# Designing a minibinder against a VOC domain-containing protein

A tryptophan lies on a strand of this target, a VOC domain-containing protein from Chloroflexota, and is followed directly by a run of glutamates. An 89-residue minibinder is modelled against this mixed aromatic and acidic surface. All structures and outcomes here are computed, and none has been checked by experiment.

Target sequence: MRITCLTVDCRDPAAVANFWREALHWDDVVVSPSGDGATCHPPSGGAYLEFIRVPEGKTGKNRLHLGCNAGTLAEIDDEIARLQALGAIFAWEEEFPPDVASSYRNVILRDIEGNEFCLGADGQ

Starting binder: GKNKIRIKFESEKQEDGSPQLSKIIIEVENIKNNIKIKFEMPYSDITQSLARDIASQVVDGDFKSEEEIKEEVRKIAKGRGFSDEDIKN

Folding the sequences together gives this model.
């Protein structure tokens, strides 16, 4: 068994697939003829993101989050700004003490459909 | 979100000098109504999970007073099996 994709229910498959393509610097978005489905694909191959239109809206915090890395602590603020320019919403931040490991910052954002994701940075 | 939320982790040194996480502080600010409040709890895997749950449910809340935030936080914590005395504010 292997993971081939992550499927996300949404209202606008093409728009949210394009958000993630641009956020992840992936190659392209494929939209179904009806517009009820869209996928975005990593350039290296592997698991892709699939977005499927559903009539119901999001009603609570997602139980599954994407974890993303912005690189270093010096790079994370520029990544937050870039993602906000794509339509991401800053939700909350987490700060860890520097003596536990390297300095560590984790930011929780929401995509254009309100899906939570983490953006972390390593102090190394 | 309608509220600015920061979850801060603190450490303390063990007898062998190694640092270990010991406390979680949740800071909540509602700029519109000039509300600032903090909640403190001991660190554990369970309280870390509770802190994120509080943040996610509070970030978009339309609070008019500090007491409304306290009531919402206490409600979330009670739903997770915590008492009022487990969370200090």
């Amino acid at each position: 068994m292997r993971i081939t994709c992550l499927t996300v229910d949404c209202r606008d498959p093409a728009a949210v697939a394009n958000f993630w393509r641009e956020a992840l610097h992936w190659d392209d978005v494929v939209v179904s003829p009806s517009g009820d489905g869209a996928t975005c694909h990593p350039p290296s191959g592997g698991a892709y993101l699939e977005f499927i239109r559903v009539p119901e809206g999001k009603t609570g915090k997602n139980r599954l989050h994407l974890g993303c890395n912005a690189g270093t602590l010096a790079e994370i603020d520029d990544e937050i700004a870039r993602l906000q320019a794509l339509g991401a919403i800053f939700a909350w931040e987490e700060e860890f003490p520097p003596d536990v490991a390297s300095s560590y910052r984790n930011v929780i954002l929401r995509d254009i459909e309100g899906n939570e994701f983490c953006l972390g940075a390593d102090g190394q | 979100g309608k509220n600015k939320i920061r979850i801060k982790f603190e450490s303390e040194k063990q007898e062998d000098g190694s640092p270990q996480l010991s406390k979680i502080i949740i800071e909540v600010e509602n700029i519109k109504n000039n509300i600032k409040i903090k909640f403190e709890m001991p660190y554990s895997d369970i309280t870390q999970s509770l802190a994120r749950d509080i943040a996610s449910q509070v970030v978009d809340g339309d609070f008019k007073s500090e007491e409304e935030i306290k009531e919402e936080v206490r409600k979330i914590a009670k739903g997770r099996g915590f008492s009022d005395e487990d969370i200090k504010n």

The binder's first strand pairs with the target's, through backbone hydrogen bonds from I5, I7 and F9 to target E93 and E95. Binder I5, I7, A55 and S56 surround the tryptophan, W92, while binder R6, R52 and D60 form salt bridges. Each round is compared with the working design, the best so far.

## Round 1: F9V, L21E and V59D

Together, F9V, L21E and V59D give much lower predicted affinity. Originally, binder F9 lies against target F96, L21 against P97 and V100, and V59 against A91. The variant cannot be placed reliably. Shrinking one hydrophobic side chain and charging the others plausibly undermines these contacts, but the edits cannot be separated.

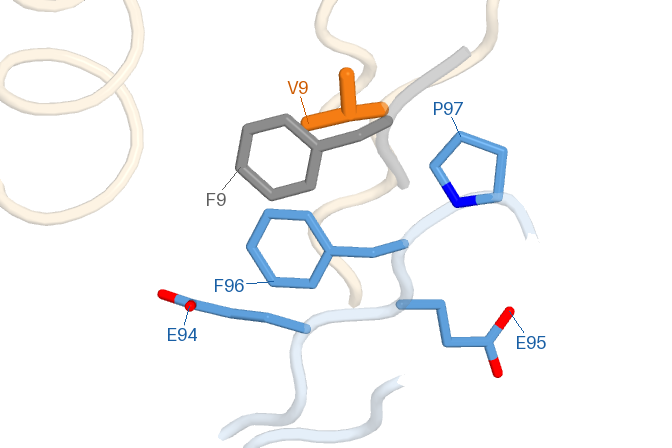
F9V, with the variant overlaid on the earlier pose, shows the old side chain in gray, the new in orange and target E94, E95, F96 and P97 in blue. The close-ups each come from a single predicted structure, whose polar contacts are dashed; the discussion ignores those that don't recur across predictions.

## Round 2: L21N

L21N is predicted to be strongly deleterious. Leucine on the binder's second strand covers target P97 and V100, whereas asparagine makes no lasting contact. Binder F9 now reaches P97, but S11 leaves it, I7 leaves W92, and R6 loses its salt bridge to E95. This nonpolar patch seems to need a nonpolar partner.

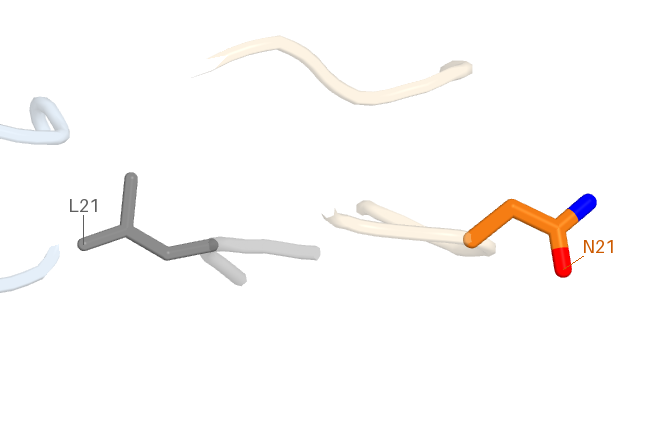
L21N is shown with the old binder overlaid on the new pose and no target residue close enough to draw.

## Round 3: I31P, D53E and G79E

Predicted affinity is higher with I31P, D53E and G79E, and this variant becomes the working design. Position 31, in a loop, and position 79, in the second helix, stay clear of the target. On the first helix, the longer E53 just reaches target K61, a suitable partner for an acid, and binder S56 gains a hydrogen bond to target R110. These changes may help, but no single edit can take the credit.

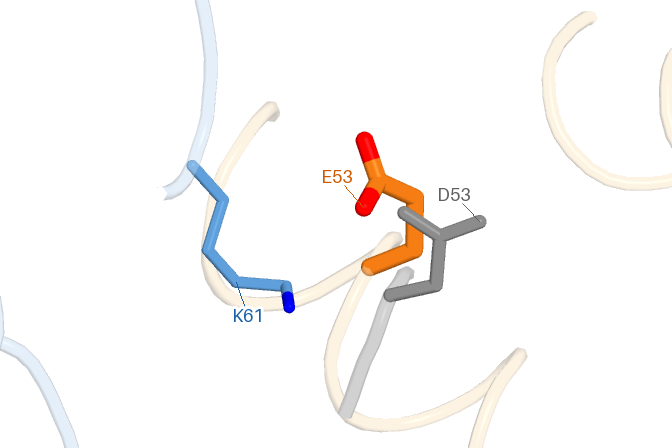
D53E is shown beside target K61.

## Round 4: K8I

K8I is predicted to be neutral and is not kept. Lysine and isoleucine both only graze target E95, so the charge at this strand position appears to contribute little.

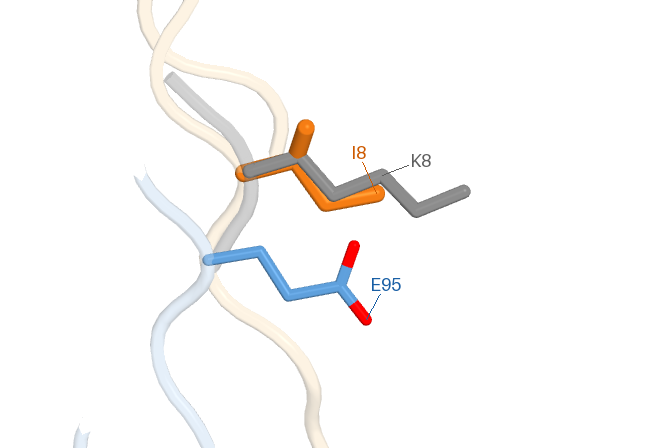
K8I is shown beside target E95.

## Round 5: F9M, E53R and S56A

The combination of F9M, E53R and S56A lowers predicted affinity sharply. Binder M9 keeps the backbone bond to target E95 and the contact with F96. R53 loses the light touch on target K61, whose charge it now shares. A56 still meets W92 but lacks the serine's contacts with K61 and R110. Which edit matters most is unresolved here.

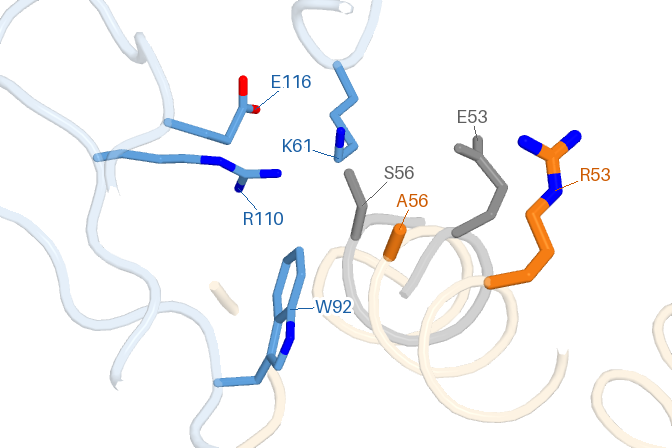
S56A and E53R are shown with target K61, W92, R110 and E116.

## Round 6: I7K

With I7K, predicted affinity is far lower. The lysine preserves strand pairing and forms a salt bridge with target E94, but gives up isoleucine's contact with W92. Binder R52 loses its own bridge to E94, and S56 its hydrogen bonds to R110. The new charge apparently displaces an existing partner while sacrificing hydrophobic cover on the tryptophan.

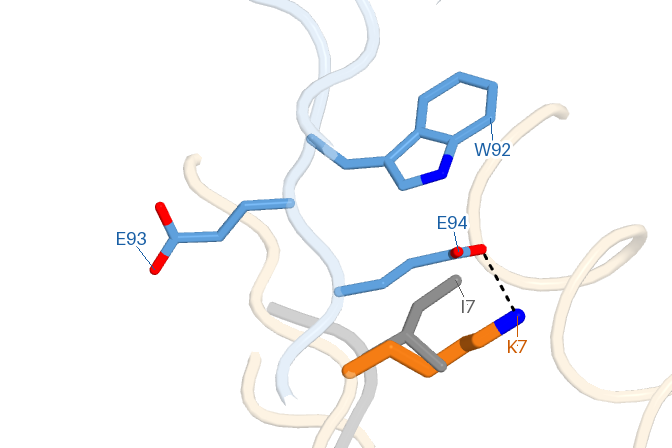
I7K is shown with target W92, E93 and E94.

## Round 7: K8V

K8V leaves predicted affinity essentially unchanged and is set aside. Valine brushes target E95 as lysine does, again suggesting a tolerant position.

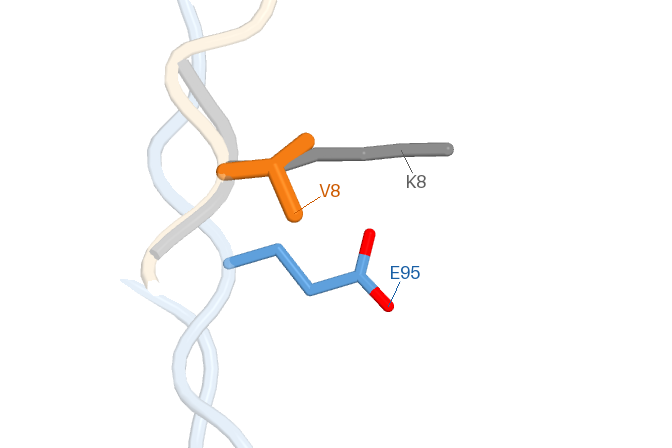
K8V is shown beside target E95.

## Round 8: R6H, I7R and S11N

R6H, I7R and S11N are jointly predicted to be highly deleterious. In the working design, R6 forms salt bridges with target E93 and E95, I7 touches W92 and E94, and S11 hydrogen-bonds to D99. No dependable pose emerges for the variant. Arginine at position 7 may repeat lysine's problem, and a mostly uncharged histidine is a poorer partner for glutamates.

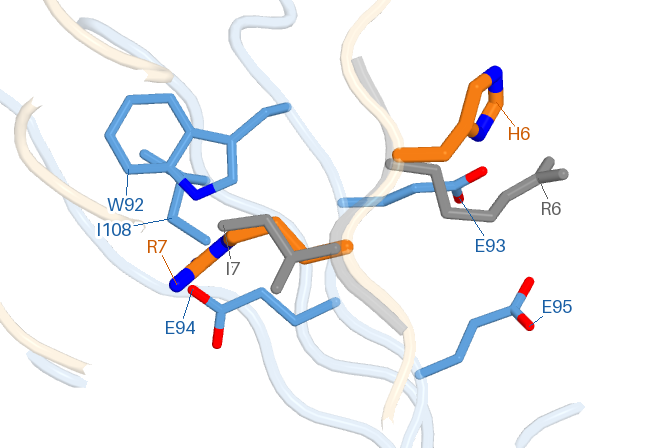
I7R and R6H, overlaid on the earlier pose, are shown with target W92, E93, E94 and E95.

## Round 9: D45E

D45E is predicted to be beneficial and joins the working design. Neither acid at this first-helix position makes a stable contact with the target, so contacts do not explain the gain. Glutamate generally favors helices more than aspartate does, which might steady this part of the binder.

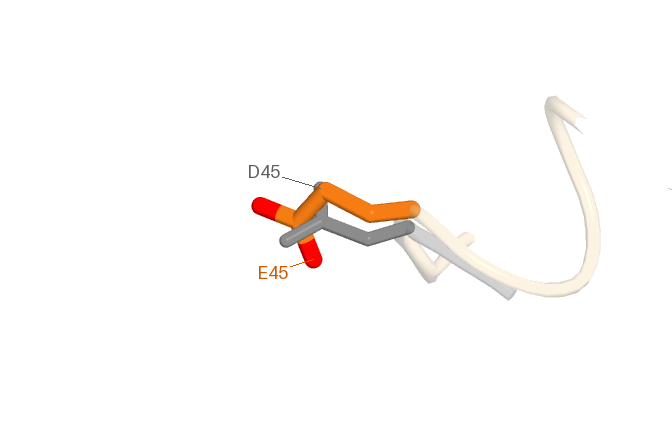
D45E is shown with no target residue near enough to draw.

## Round 10: A55M

Predicted affinity falls steeply with A55M. Methionine touches target W92, as alanine does, but binder I5 loses that ring and S56 loses a hydrogen bond to R110. The longer side chain probably crowds the place where the binder's helix and strand meet the tryptophan.

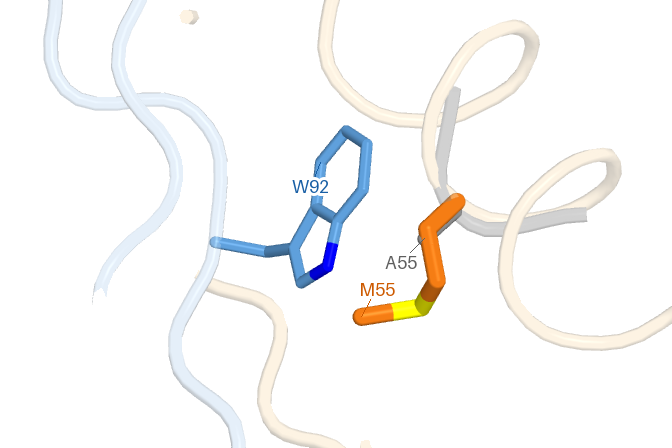
A55M is shown against target W92.

## Round 11: I5V

I5V is neutral in the prediction, so isoleucine stays. Valine retains the contact with target W92 and the backbone bond to E93. A slightly smaller branched side chain seems sufficient.

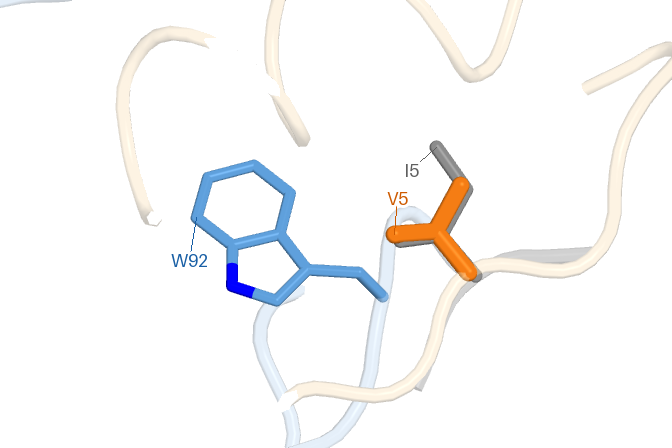
I5V is shown against target W92.

## Round 12: G1M

G1M makes no appreciable difference to predicted affinity and is not retained. The terminal glycine skims target I89 and F90, while methionine rests against F90 and A91. Added contact at a probably mobile chain end need not bring a gain.

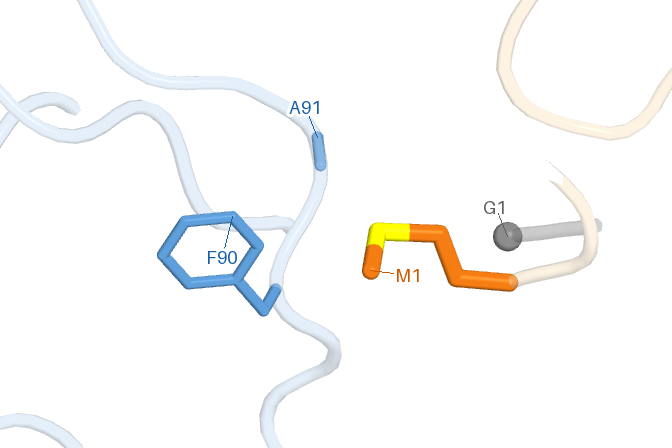
G1M is shown with target F90 and A91.

## Round 13: K8H, P19Y and E53W

K8H, P19Y and E53W together yield much lower predicted affinity. H8 stays marginal to target E95. Y19 keeps proline's contact with D99 but loses V100, and W53 no longer reaches K61. Binder R6 also loses its bridge to E93, and S56 its bonds to R110. Given the earlier tolerance at position 8, the large aromatics are the likelier culprits, though neither is tested alone.

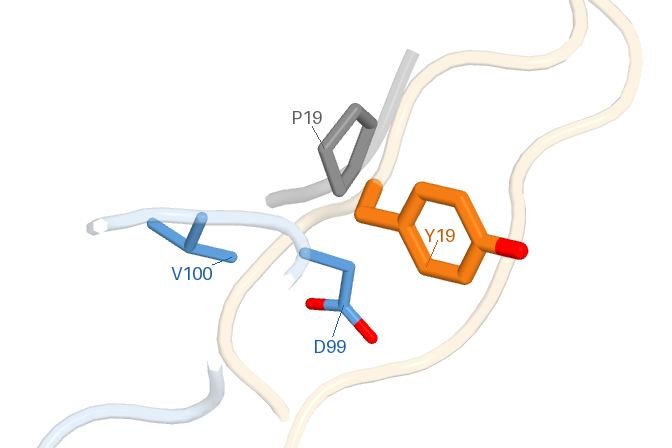
P19Y is shown with target D99 and V100.

## Round 14: S56A

On its own, S56A is predicted to be neutral, and serine is kept. Alanine loses the side-chain hydrogen bond to target R110 but holds the backbone one, along with the contacts to K61 and W92. The hydroxyl looks dispensable, which points to F9M, E53R or the combination as the cause of the drop in round 5.

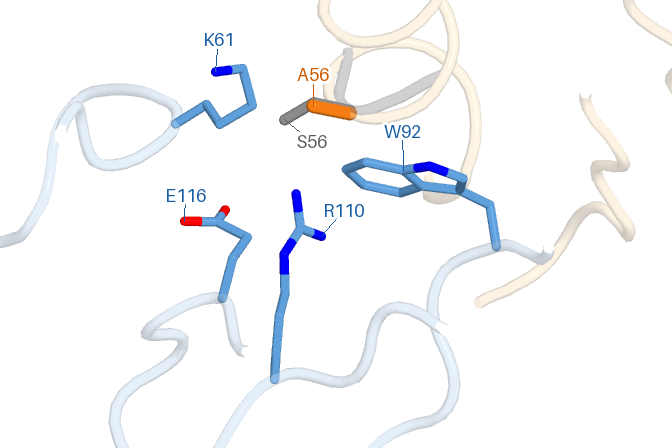
S56A is shown with target K61, W92, R110 and E116.

## Round 15: A55L

A55L is predicted to be severely deleterious. Alanine sits against target W92, but with leucine the complex has no trustworthy arrangement. As with methionine, the likely explanation is too little room.

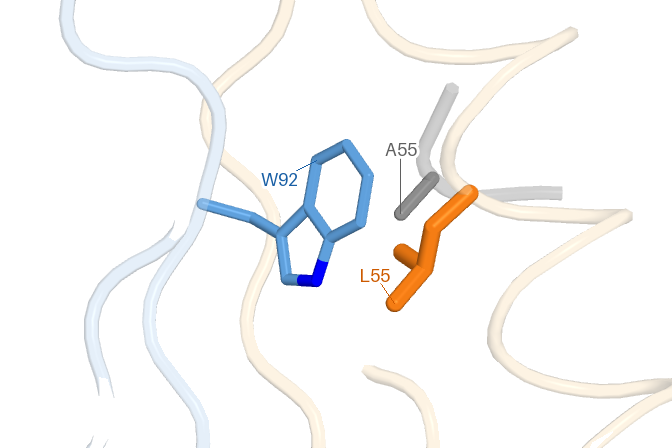
A55L is shown with target W92.

## Round 16: I5H, F9L and E10F

Predicted affinity is far lower for I5H, F9L and E10F. All lie on the binder's first strand, where I5 meets target W92, F9 meets F96 and E10 grazes P97. The variant's placement is too uncertain to interpret. Every variant replacing F9 has fared poorly, but always with other edits, so a need for phenylalanine remains tentative.

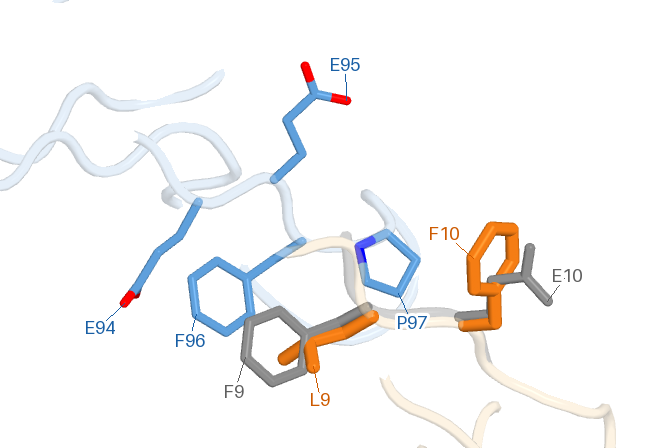
F9L and E10F, overlaid on the earlier pose, are shown with target E94, E95, F96 and P97.

## Round 17: I7L, R52Y and D60A

Combining I7L, R52Y and D60A lowers predicted affinity greatly. L7 preserves isoleucine's contacts. Y52 hydrogen-bonds to target E94 but lacks arginine's salt bridge and its contact with W92, while A60 gives up the bridge to R110. The lost charge pairs are the natural suspects, although a subtler effect of leucine cannot be excluded.

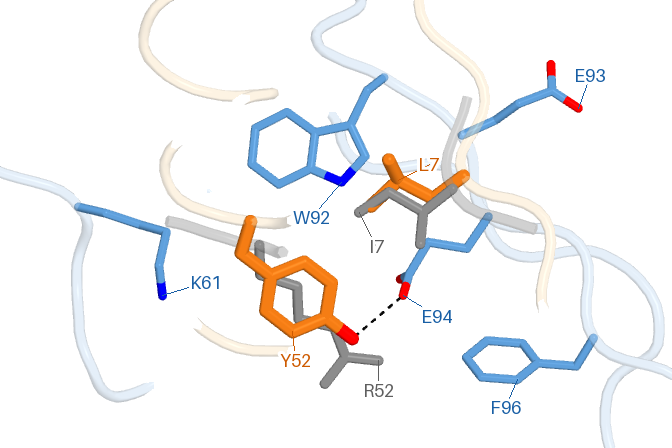
I7L and R52Y are shown with target K61, W92, E93, E94 and F96.

## The final design

The best design is the one from round 9, carrying I31P, D45E, D53E and G79E. Its predicted affinity is much higher than the starting binder's, and its interface is modelled with confidence.

Final binder: GKNKIRIKFESEKQEDGSPQLSKIIIEVENPKNNIKIKFEMPYSEITQSLAREIASQVVDGDFKSEEEIKEEVRKIAKERGFSDEDIKN

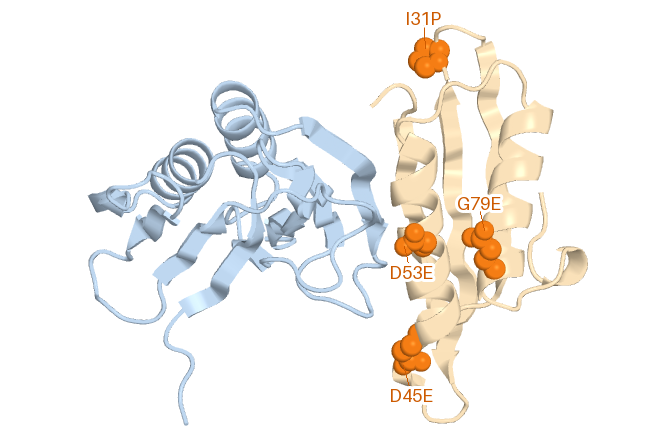
The final complex shows the target in pale blue, the binder in pale orange and side chains differing from the start as orange spheres.

## What this target wants

The predictions favor a binder strand paired with target E93 and E95, and close hydrophobic cover on W92. That means isoleucine or valine at binder position 5, isoleucine at 7, alanine at 55, and serine or alanine at 56. Leucine at 21 suits target P97 and V100.

With evidence only from combined edits, the predictions also favor keeping F9 against target F96, P19 against V100, V59 against A91 and S11 beside D99. The same caution applies to the charge pairs: binder R6 with E93 and E95, R52 with E94, and D60 with R110.

The changes to avoid are bulk at 55, positive charge at 7 and a polar residue at 21. Positions 1 and 8 appear permissive. The predicted gains come from the interface's rim and beyond, with its central side chains left intact.